# Shaping a minibinder against a CheW-like domain

A positively charged arginine stands between a leucine and a valine on one strand of the target, a CheW-like domain-containing protein from Cytophagales. Around it lie hydrophobic side chains and several acidic ones, and a 68-residue minibinder meets this surface with two helices. Every structure and binding outcome here is a computational prediction, not a measurement.

Target sequence: MRTQMPCLLFSLNKELFGIDVENVLRVINLEKLMKVPKSPDFIAGALSLEGNVIPVVDLGKKIELGATTIDKRTKVIILQVHHEDDSIDVGVLIDEVLDVVTINESKVLPPVLDKMGFNTQTLDGMYKIEEDFYMILNATKVFEKELATLV

Starting binder: SETLEERAKRLLFELKIKLLRRLIGDDDEVEEMSDEFIRINRAFRANDSPEVVSKLIDEVLDVLERVN

This is the structural model for those sequences.
């Protein structure tokens, strides 16, 4: 059985990523974030979106790829991560949105653990488009610990 | 056949994809439509009564017409 997945492609710290569009609500330009006292190191701050306060995560820190380089082109992907009948909204910092493509999940390859140098437990795998490999993030796995506290 | 709830989910997903693709083109009108998408999506999550869902479908179709 073939499974087609619309996927948002983006870059972060010179690496290529993809994420399931099911988990994406919107992409915005990074503006000044509200400070969040006593938050984990990977929390960059918070923003207001349509009257709701959303935490913003330094994705590079969260997945142990290294801190995100913040500049005028930094984007925020607003993710919706599902938990039972509810969900959490969370922003993640990225460098650049590259494309929206449909990928074939049956062609997602296992990650090359020793080569990557970071926590690949957050990945569904690797996907090749032309000459480039994209690391396919699983939003639930990235925020697994945070989702467990909602039980 | 497709229920009202299933139709709303499908149309919202279609709208999301179209808005994300236009974002790559740096379009000011996309920002306004994305705000509308967020509002409609939240209203749909909050209330699944047939009357509300039917009204939300009309709103989604209106935005889809503008994005196309």
């Amino acid at each position: 059985m073939r499974t087609q997945m619309p996927c948002l492609l983006f870059s972060l710290n010179k690496e290529l990523f993809g994420i399931d569009v099911e988990n994406v609500l919107r992409v915005i330009n990074l503006e000044k974030l509200m400070k969040v006292p006593k938050s984990p190191d990977f929390i960059a701050g918070a923003l207001s979106l349509e009257g709701n306060v959303i935490p913003v995560v330094d994705l590079g820190k969260k997945i142990e790829l290294g801190a995100t380089t913040i500049d005028k082109r930094t984007k925020v992907i607003i993710l919706q991560v599902h938990h039972e009948d509810d969900s959490i909204d969370v922003g993640v910092l990225i460098d650049e949105v590259l494309d929206v493509v449909t990928i074939n999940e049956s062609k997602v390859l296992p990650p090359v653990l020793d080569k990557m140098g970071f926590n690949t437990q957050t990945l569904d795998g690797m996907y090749k488009i032309e000459e480039d490999f994209y690391m396919i993030l699983n939003a639930t796995k990235v925020f697994e610990k945070e989702l467990a506290t909602l039980v | 056949s497709e229920t009202l709830e299933e139709r709303a989910k499908r149309l919202l997903f279609e709208l999301k994809i179209k808005l994300l693709r236009r974002l790559i083109g740096d379009d000011d009108e996309v920002e306004e439509m994305s705000d509308e998408f967020i509002r409609i999506n939240r209203a749909f999550r909050a209330n699944d009564s047939p009357e509300v869902v039917s009204k939300l479908i009309d709103e989604v179709l209106d935005v889809l017409e503008r994005v196309n």

Each step makes one replacement in the current lead, the best binder so far, and is judged against it.

## Step 1: Lys16→Ile

Is Lys16→Ile a good or a bad idea for binding?

A bad idea: predicted binding drops sharply. On the binder's first helix, Lys16 hydrogen-bonds to the backbone of target Val21, Glu22 and Val24 and rests against both valines. Isoleucine's side chain cannot donate hydrogen bonds, and the variant cannot be placed on the target with confidence. The lysine probably anchors this helix, and it stays.

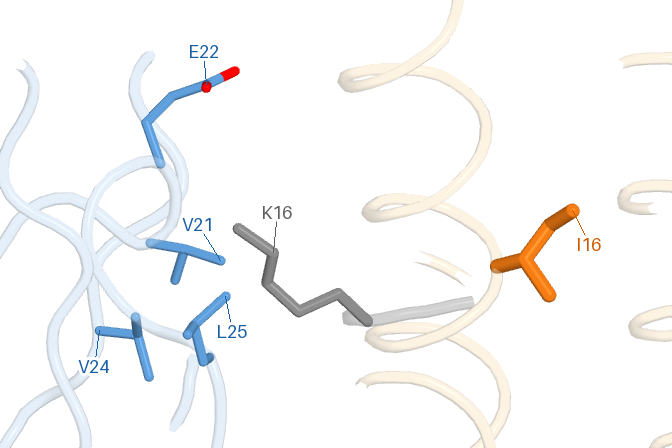
Lys16→Ile overlaid on the earlier design's pose near target Val21, Glu22, Val24 and Leu25, with the old side chain gray, the new one orange and target residues blue. Here and below, any dashes link polar atoms that lie close in one sampled model; the discussion ignores those that don't recur across predictions.

## Step 2: Leu23→Val

Would the Leu23→Val variant be preferred over the current lead for engaging the target?

Yes, it is predicted to bind better. Both side chains touch target Val27 from the first helix. Elsewhere, binder Ile17 gains contact with target Val100, while a few contacts disappear, including Lys16's hydrogen bond to target Glu22. The shorter side chain may let the helix settle differently. Val23 is carried forward.

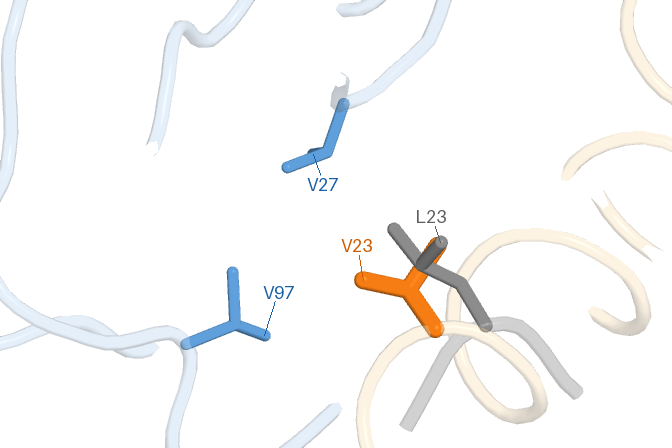
Leu23→Val beside target Val27 and Val97.

## Step 3: Arg21→Phe

Would Arg21→Phe leave the binder holding the target any differently?

Yes, more weakly, according to the prediction. In the current lead, first-helix Arg21 lies against target Val100 and hydrogen-bonds to its backbone. Phenylalanine keeps only the packing, and binder Leu20 replaces Ile17 against that valine. A rigid, uncharged ring may suit this spot less than a flexible, positive chain. Arg21 remains.

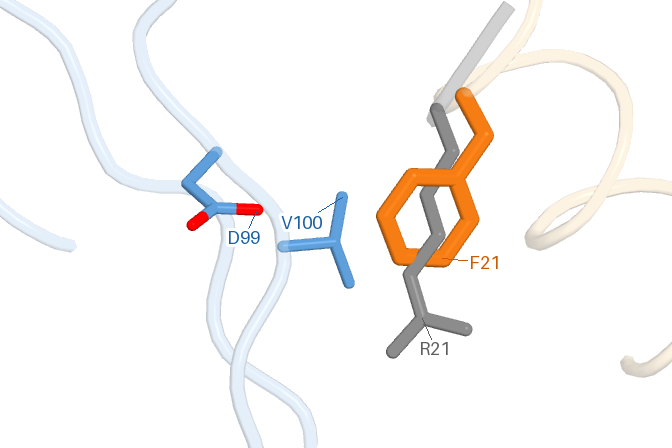
Arg21→Phe near target Asp99 and Val100.

## Step 4: Arg21→Lys

Does Arg21→Lys improve binding to the target?

No, the predicted effect is roughly neutral. Lysine still touches target Val100 but also lacks the backbone hydrogen bond, so losing that bond alone is unlikely to explain the phenylalanine result. Charge or flexibility may matter more. The current lead is unchanged.

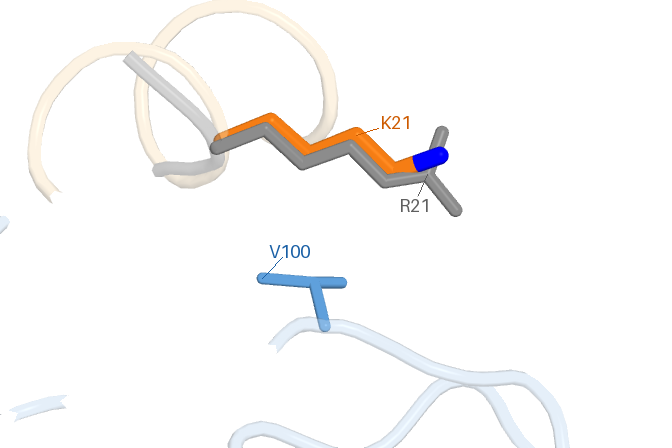
Arg21→Lys beside target Val100.

## Step 5: Ile38→Val

Does Ile38→Val help, hurt or make no difference?

It helps predicted binding. This second-helix position contacts target Leu25, Arg26 and Glu50 with either side chain. With valine, binder Phe37 regains contact with target Leu25, while binder Glu31 loses a backbone hydrogen bond to target Arg26. Removing one carbon may allow a snugger fit. Val38 joins the current lead.

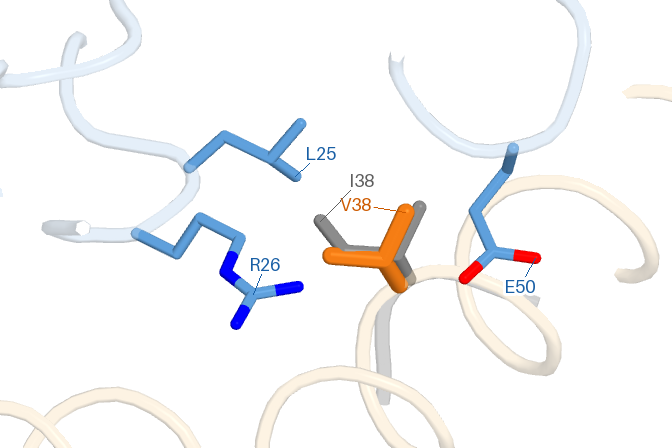
Ile38→Val among target Leu25, Arg26 and Glu50.

## Step 6: Ser34→Gly

Good idea or bad idea: Ser34→Gly?

A bad idea, as modelled binding falls. Serine and glycine both only graze target Arg26, and the variant even gains contacts elsewhere, so the contacts do not explain the loss. Glycine's flexibility may destabilize the second helix. Ser34 is kept.

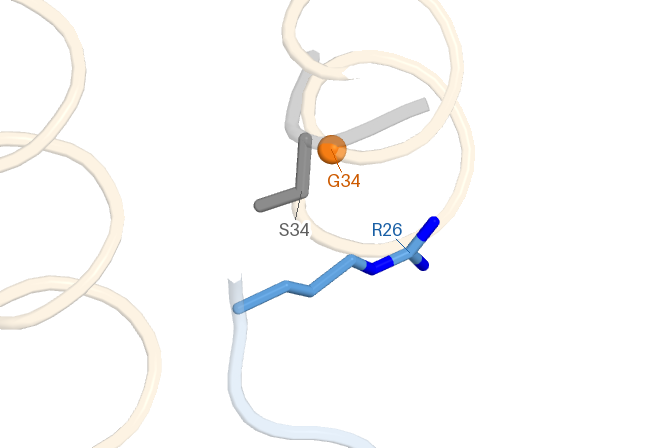
Ser34→Gly next to target Arg26.

## Step 7: Phe37→Tyr

Would the Phe37→Tyr variant be favored over the current lead?

No, neither is predicted to bind better. Phe37, on the second helix, rests on target Leu25, whereas the more polar tyrosine only brushes it. Binder Arg42 meanwhile gains a salt bridge to target Glu50, perhaps offsetting the looser packing. Phe37 stays.

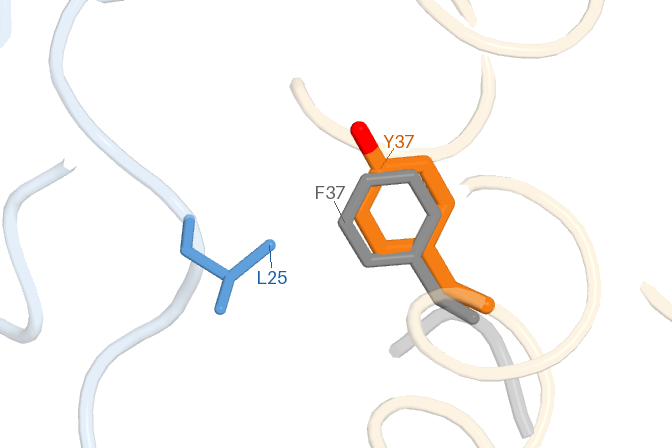
Phe37→Tyr beside target Leu25.

## Step 8: Asp26→Ser

Would Asp26→Ser change how strongly the binder holds the target?

Yes, the hold is expected to weaken. The binder's Asp26, in the loop between the two helices, forms a salt bridge with target Lys75. Serine makes no lasting target contact, and binder Val38 loses touch with target Arg26. The missing charge pair is a likely cause, and the aspartate is retained.

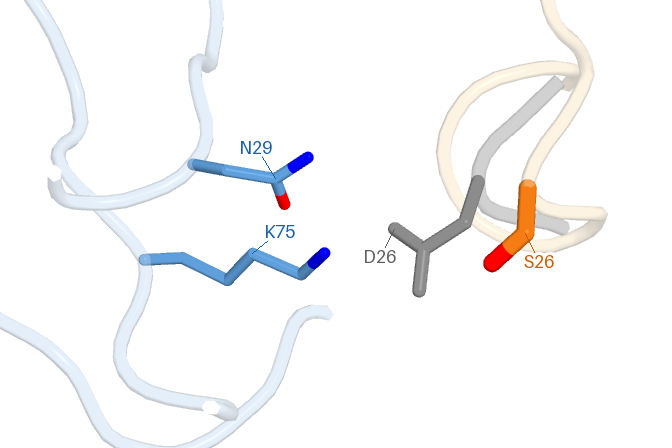
Asp26→Ser near target Asn29 and Lys75.

## Step 9: Asp35→Asn

Does Asp35→Asn strengthen binding?

No, it is about neutral in the prediction. On the second helix, Asp35 forms a salt bridge with target Arg26 but sits near the like charge of target Glu50. Asparagine hydrogen-bonds to the arginine instead. Giving up an attraction and a repulsion together may cancel out. Asp35 remains.

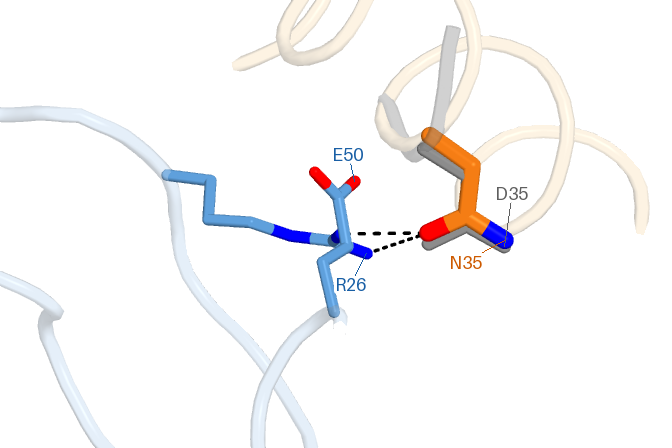
Asp35→Asn with target Arg26 and Glu50.

## Step 10: Asp35→Thr

How does Asp35→Thr rate: helpful, harmful or neutral?

Neutral for predicted binding. Threonine also trades the salt bridge for a hydrogen bond to target Arg26, and it leans on target Glu50. Binder Glu31 recovers its backbone bond to that arginine. A small polar residue seems sufficient here, but the current lead stands.

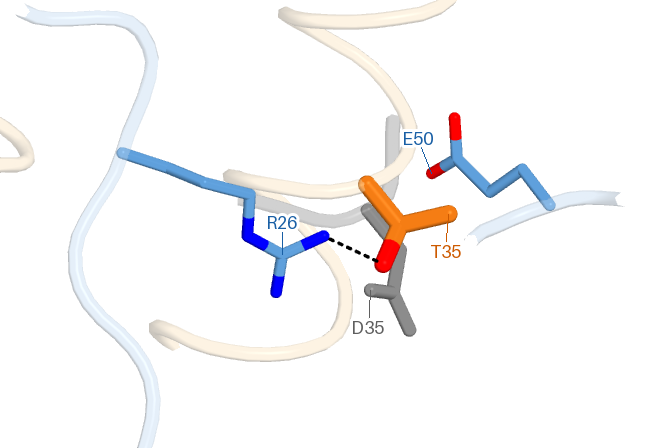
Asp35→Thr with target Arg26 and Glu50.

## Step 11: Asp26→Tyr

For binding, is Asp26→Tyr a good idea or a bad one?

A bad one: computed affinity falls steeply. Tyrosine gives up the loop's salt bridge and makes only glancing contact with target Lys75. Two uncharged replacements now suggest that the negative charge matters, though the contacts leave tyrosine's larger penalty unexplained. Asp26 stays in the binder.

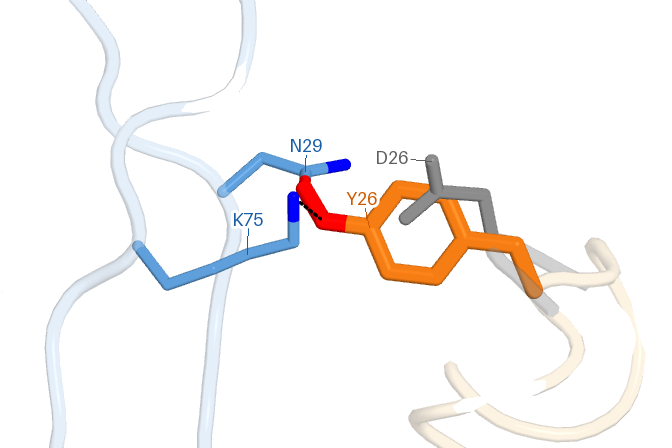
Asp26→Tyr near target Asn29 and Lys75.

## Step 12: Arg42→Tyr

Would the Arg42→Tyr variant be preferred to the current lead?

Yes, its predicted binding is stronger. In the current lead, second-helix Arg42 touches target Glu50 and hydrogen-bonds to its backbone. Tyrosine spreads across target Leu25, Leu49, Glu50 and Asn52 and hydrogen-bonds to Asp89. A ring tipped with a hydroxyl plausibly suits a patch with hydrophobic surface and an acidic edge. Tyr42 is adopted.

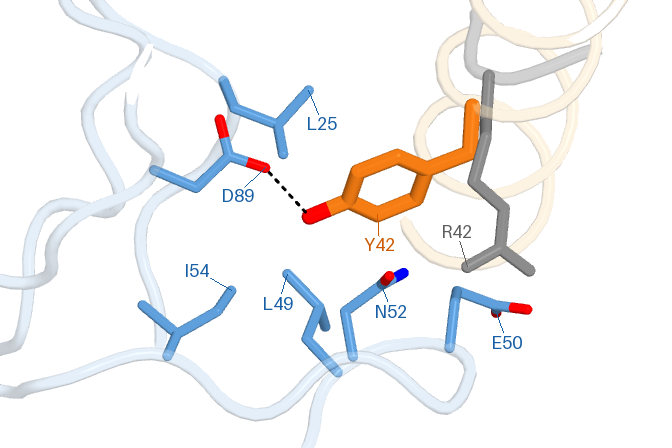
Arg42→Tyr among target Leu25, Leu49, Glu50, Asn52, Ile54 and Asp89.

## Step 13: Ile24→Ala

Would Ile24→Ala make the binder engage the target any differently?

No, predicted strength is essentially the same. From the first helix, Ile24 contacts target Val97 and Asp99, while alanine reaches only Asp99. Binder Lys16 also stops packing against target Val24. These contacts apparently contribute little. The current lead keeps Ile24.

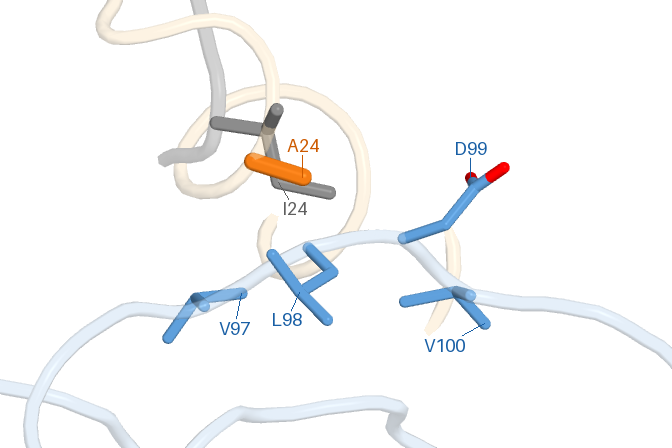
Ile24→Ala beside target Val97, Leu98, Asp99 and Val100.

## Step 14: Arg21→Lys

With Val38 and Tyr42 now in the binder, does Arg21→Lys improve binding?

No, the modelled effect is again roughly neutral. Arginine now simply rests against target Val100, and lysine does likewise. The two long, positive side chains appear interchangeable, and Arg21 stays.

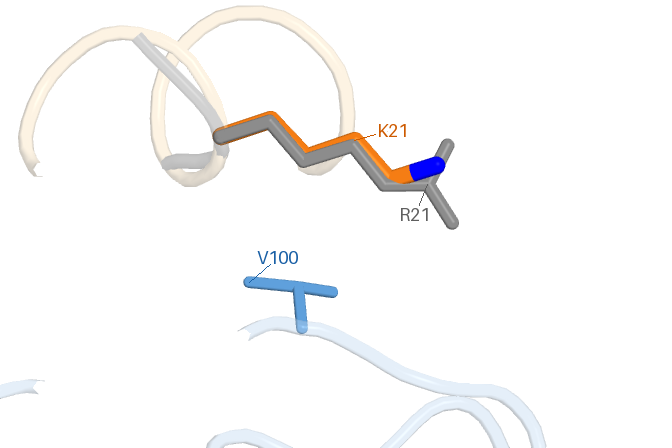
Arg21→Lys against target Val100.

## Step 15: Glu31→Asp

Is Glu31→Asp a help, a hindrance or neither?

Neither, by the prediction. Glu31, early in the second helix, makes a salt bridge and a backbone hydrogen bond with target Arg26. The shorter aspartate preserves both, consistent with the similar result. Glu31 is kept.

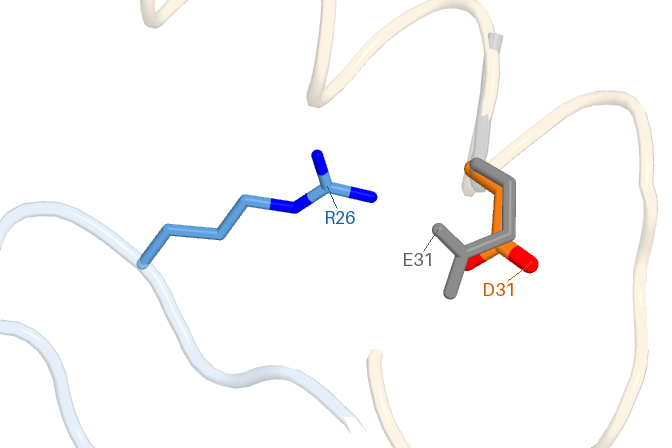
Glu31→Asp beside target Arg26.

## Step 16: Glu31→Trp

Is Glu31→Trp a good idea or a bad idea?

Neither, really: predicted binding holds steady. Tryptophan loses both links to target Arg26 and settles against target Asn29, while binder Lys16 and Ser34 each lose a packing contact. Either the new contact compensates or the salt bridge contributes little. The current lead is unchanged.

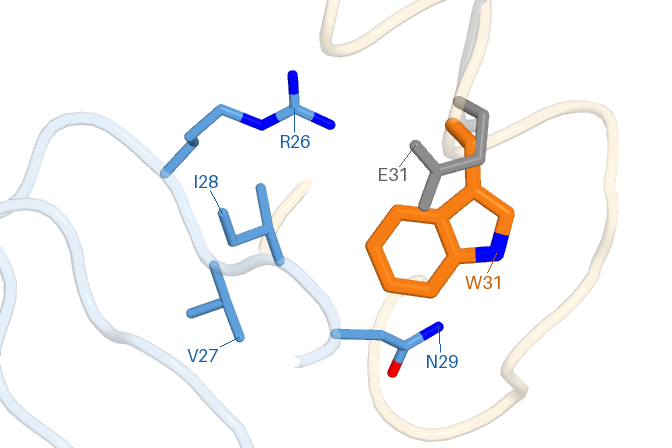
Glu31→Trp near target Arg26, Val27, Ile28 and Asn29.

## Step 17: Asn41→Val

Would the Asn41→Val variant be chosen over the current lead?

Yes, it is expected to bind better. On the second helix, Asn41 touches target Leu25 and hydrogen-bonds to target Gln80. Valine keeps the leucine contact, and binder Arg45 takes over bonding to Gln80, although a few contacts elsewhere are lost. A nonpolar neighbor probably suits the leucine better. Val41 is carried forward.

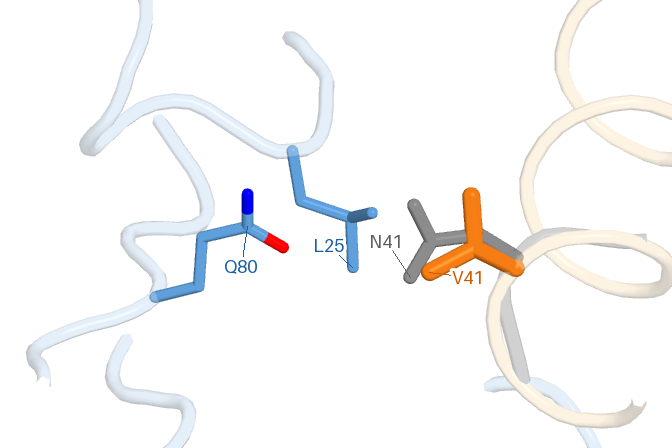
Asn41→Val with target Leu25 and Gln80.

## The resulting design

The best design combines Leu23→Val, Ile38→Val, Asn41→Val and Arg42→Tyr. It is predicted to bind far better than the starting binder, with a confidently modelled interface.

Final binder: SETLEERAKRLLFELKIKLLRRVIGDDDEVEEMSDEFVRIVYAFRANDSPEVVSKLIDEVLDVLERVN

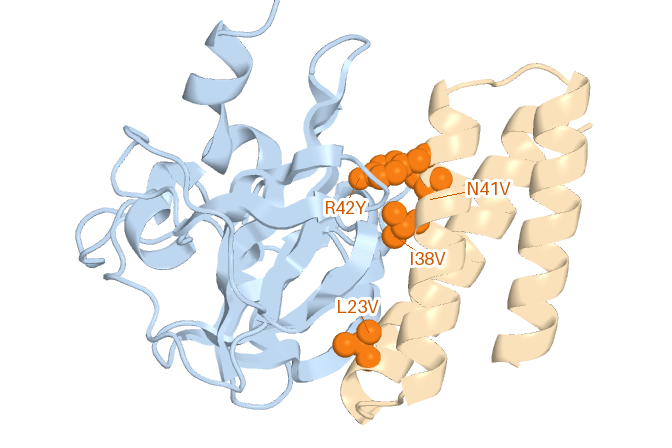
The whole final complex, with the target pale blue, the binder pale orange and side chains that differ from the start as orange spheres.

## What this target wants

The predictions favor a hydrophobic cluster on target Leu25, formed by binder Phe37, Val38, Val41 and Tyr42, whose hydroxyl reaches target Asp89. Binder Arg45, never varied, borders it with bonds to target Gln80 and Asp89.

On the first helix, they favor Lys16 for bonding to the target's backbone and a compact valine at position 23 against target Val27. Binder Phe13, Ile17 and Leu20, also untested, cover target Val21. Binder position 21 accepts arginine or lysine, and loop position 26 does best with aspartate, which can pair with target Lys75.

Target Arg26, though prominent, seems undemanding: binder positions 31 and 35 can each give up their charge at no clear predicted cost. Binder position 24 likewise tolerates alanine. The predictions argue against isoleucine at binder position 16, phenylalanine at 21, serine or tyrosine at 26, and glycine at 34.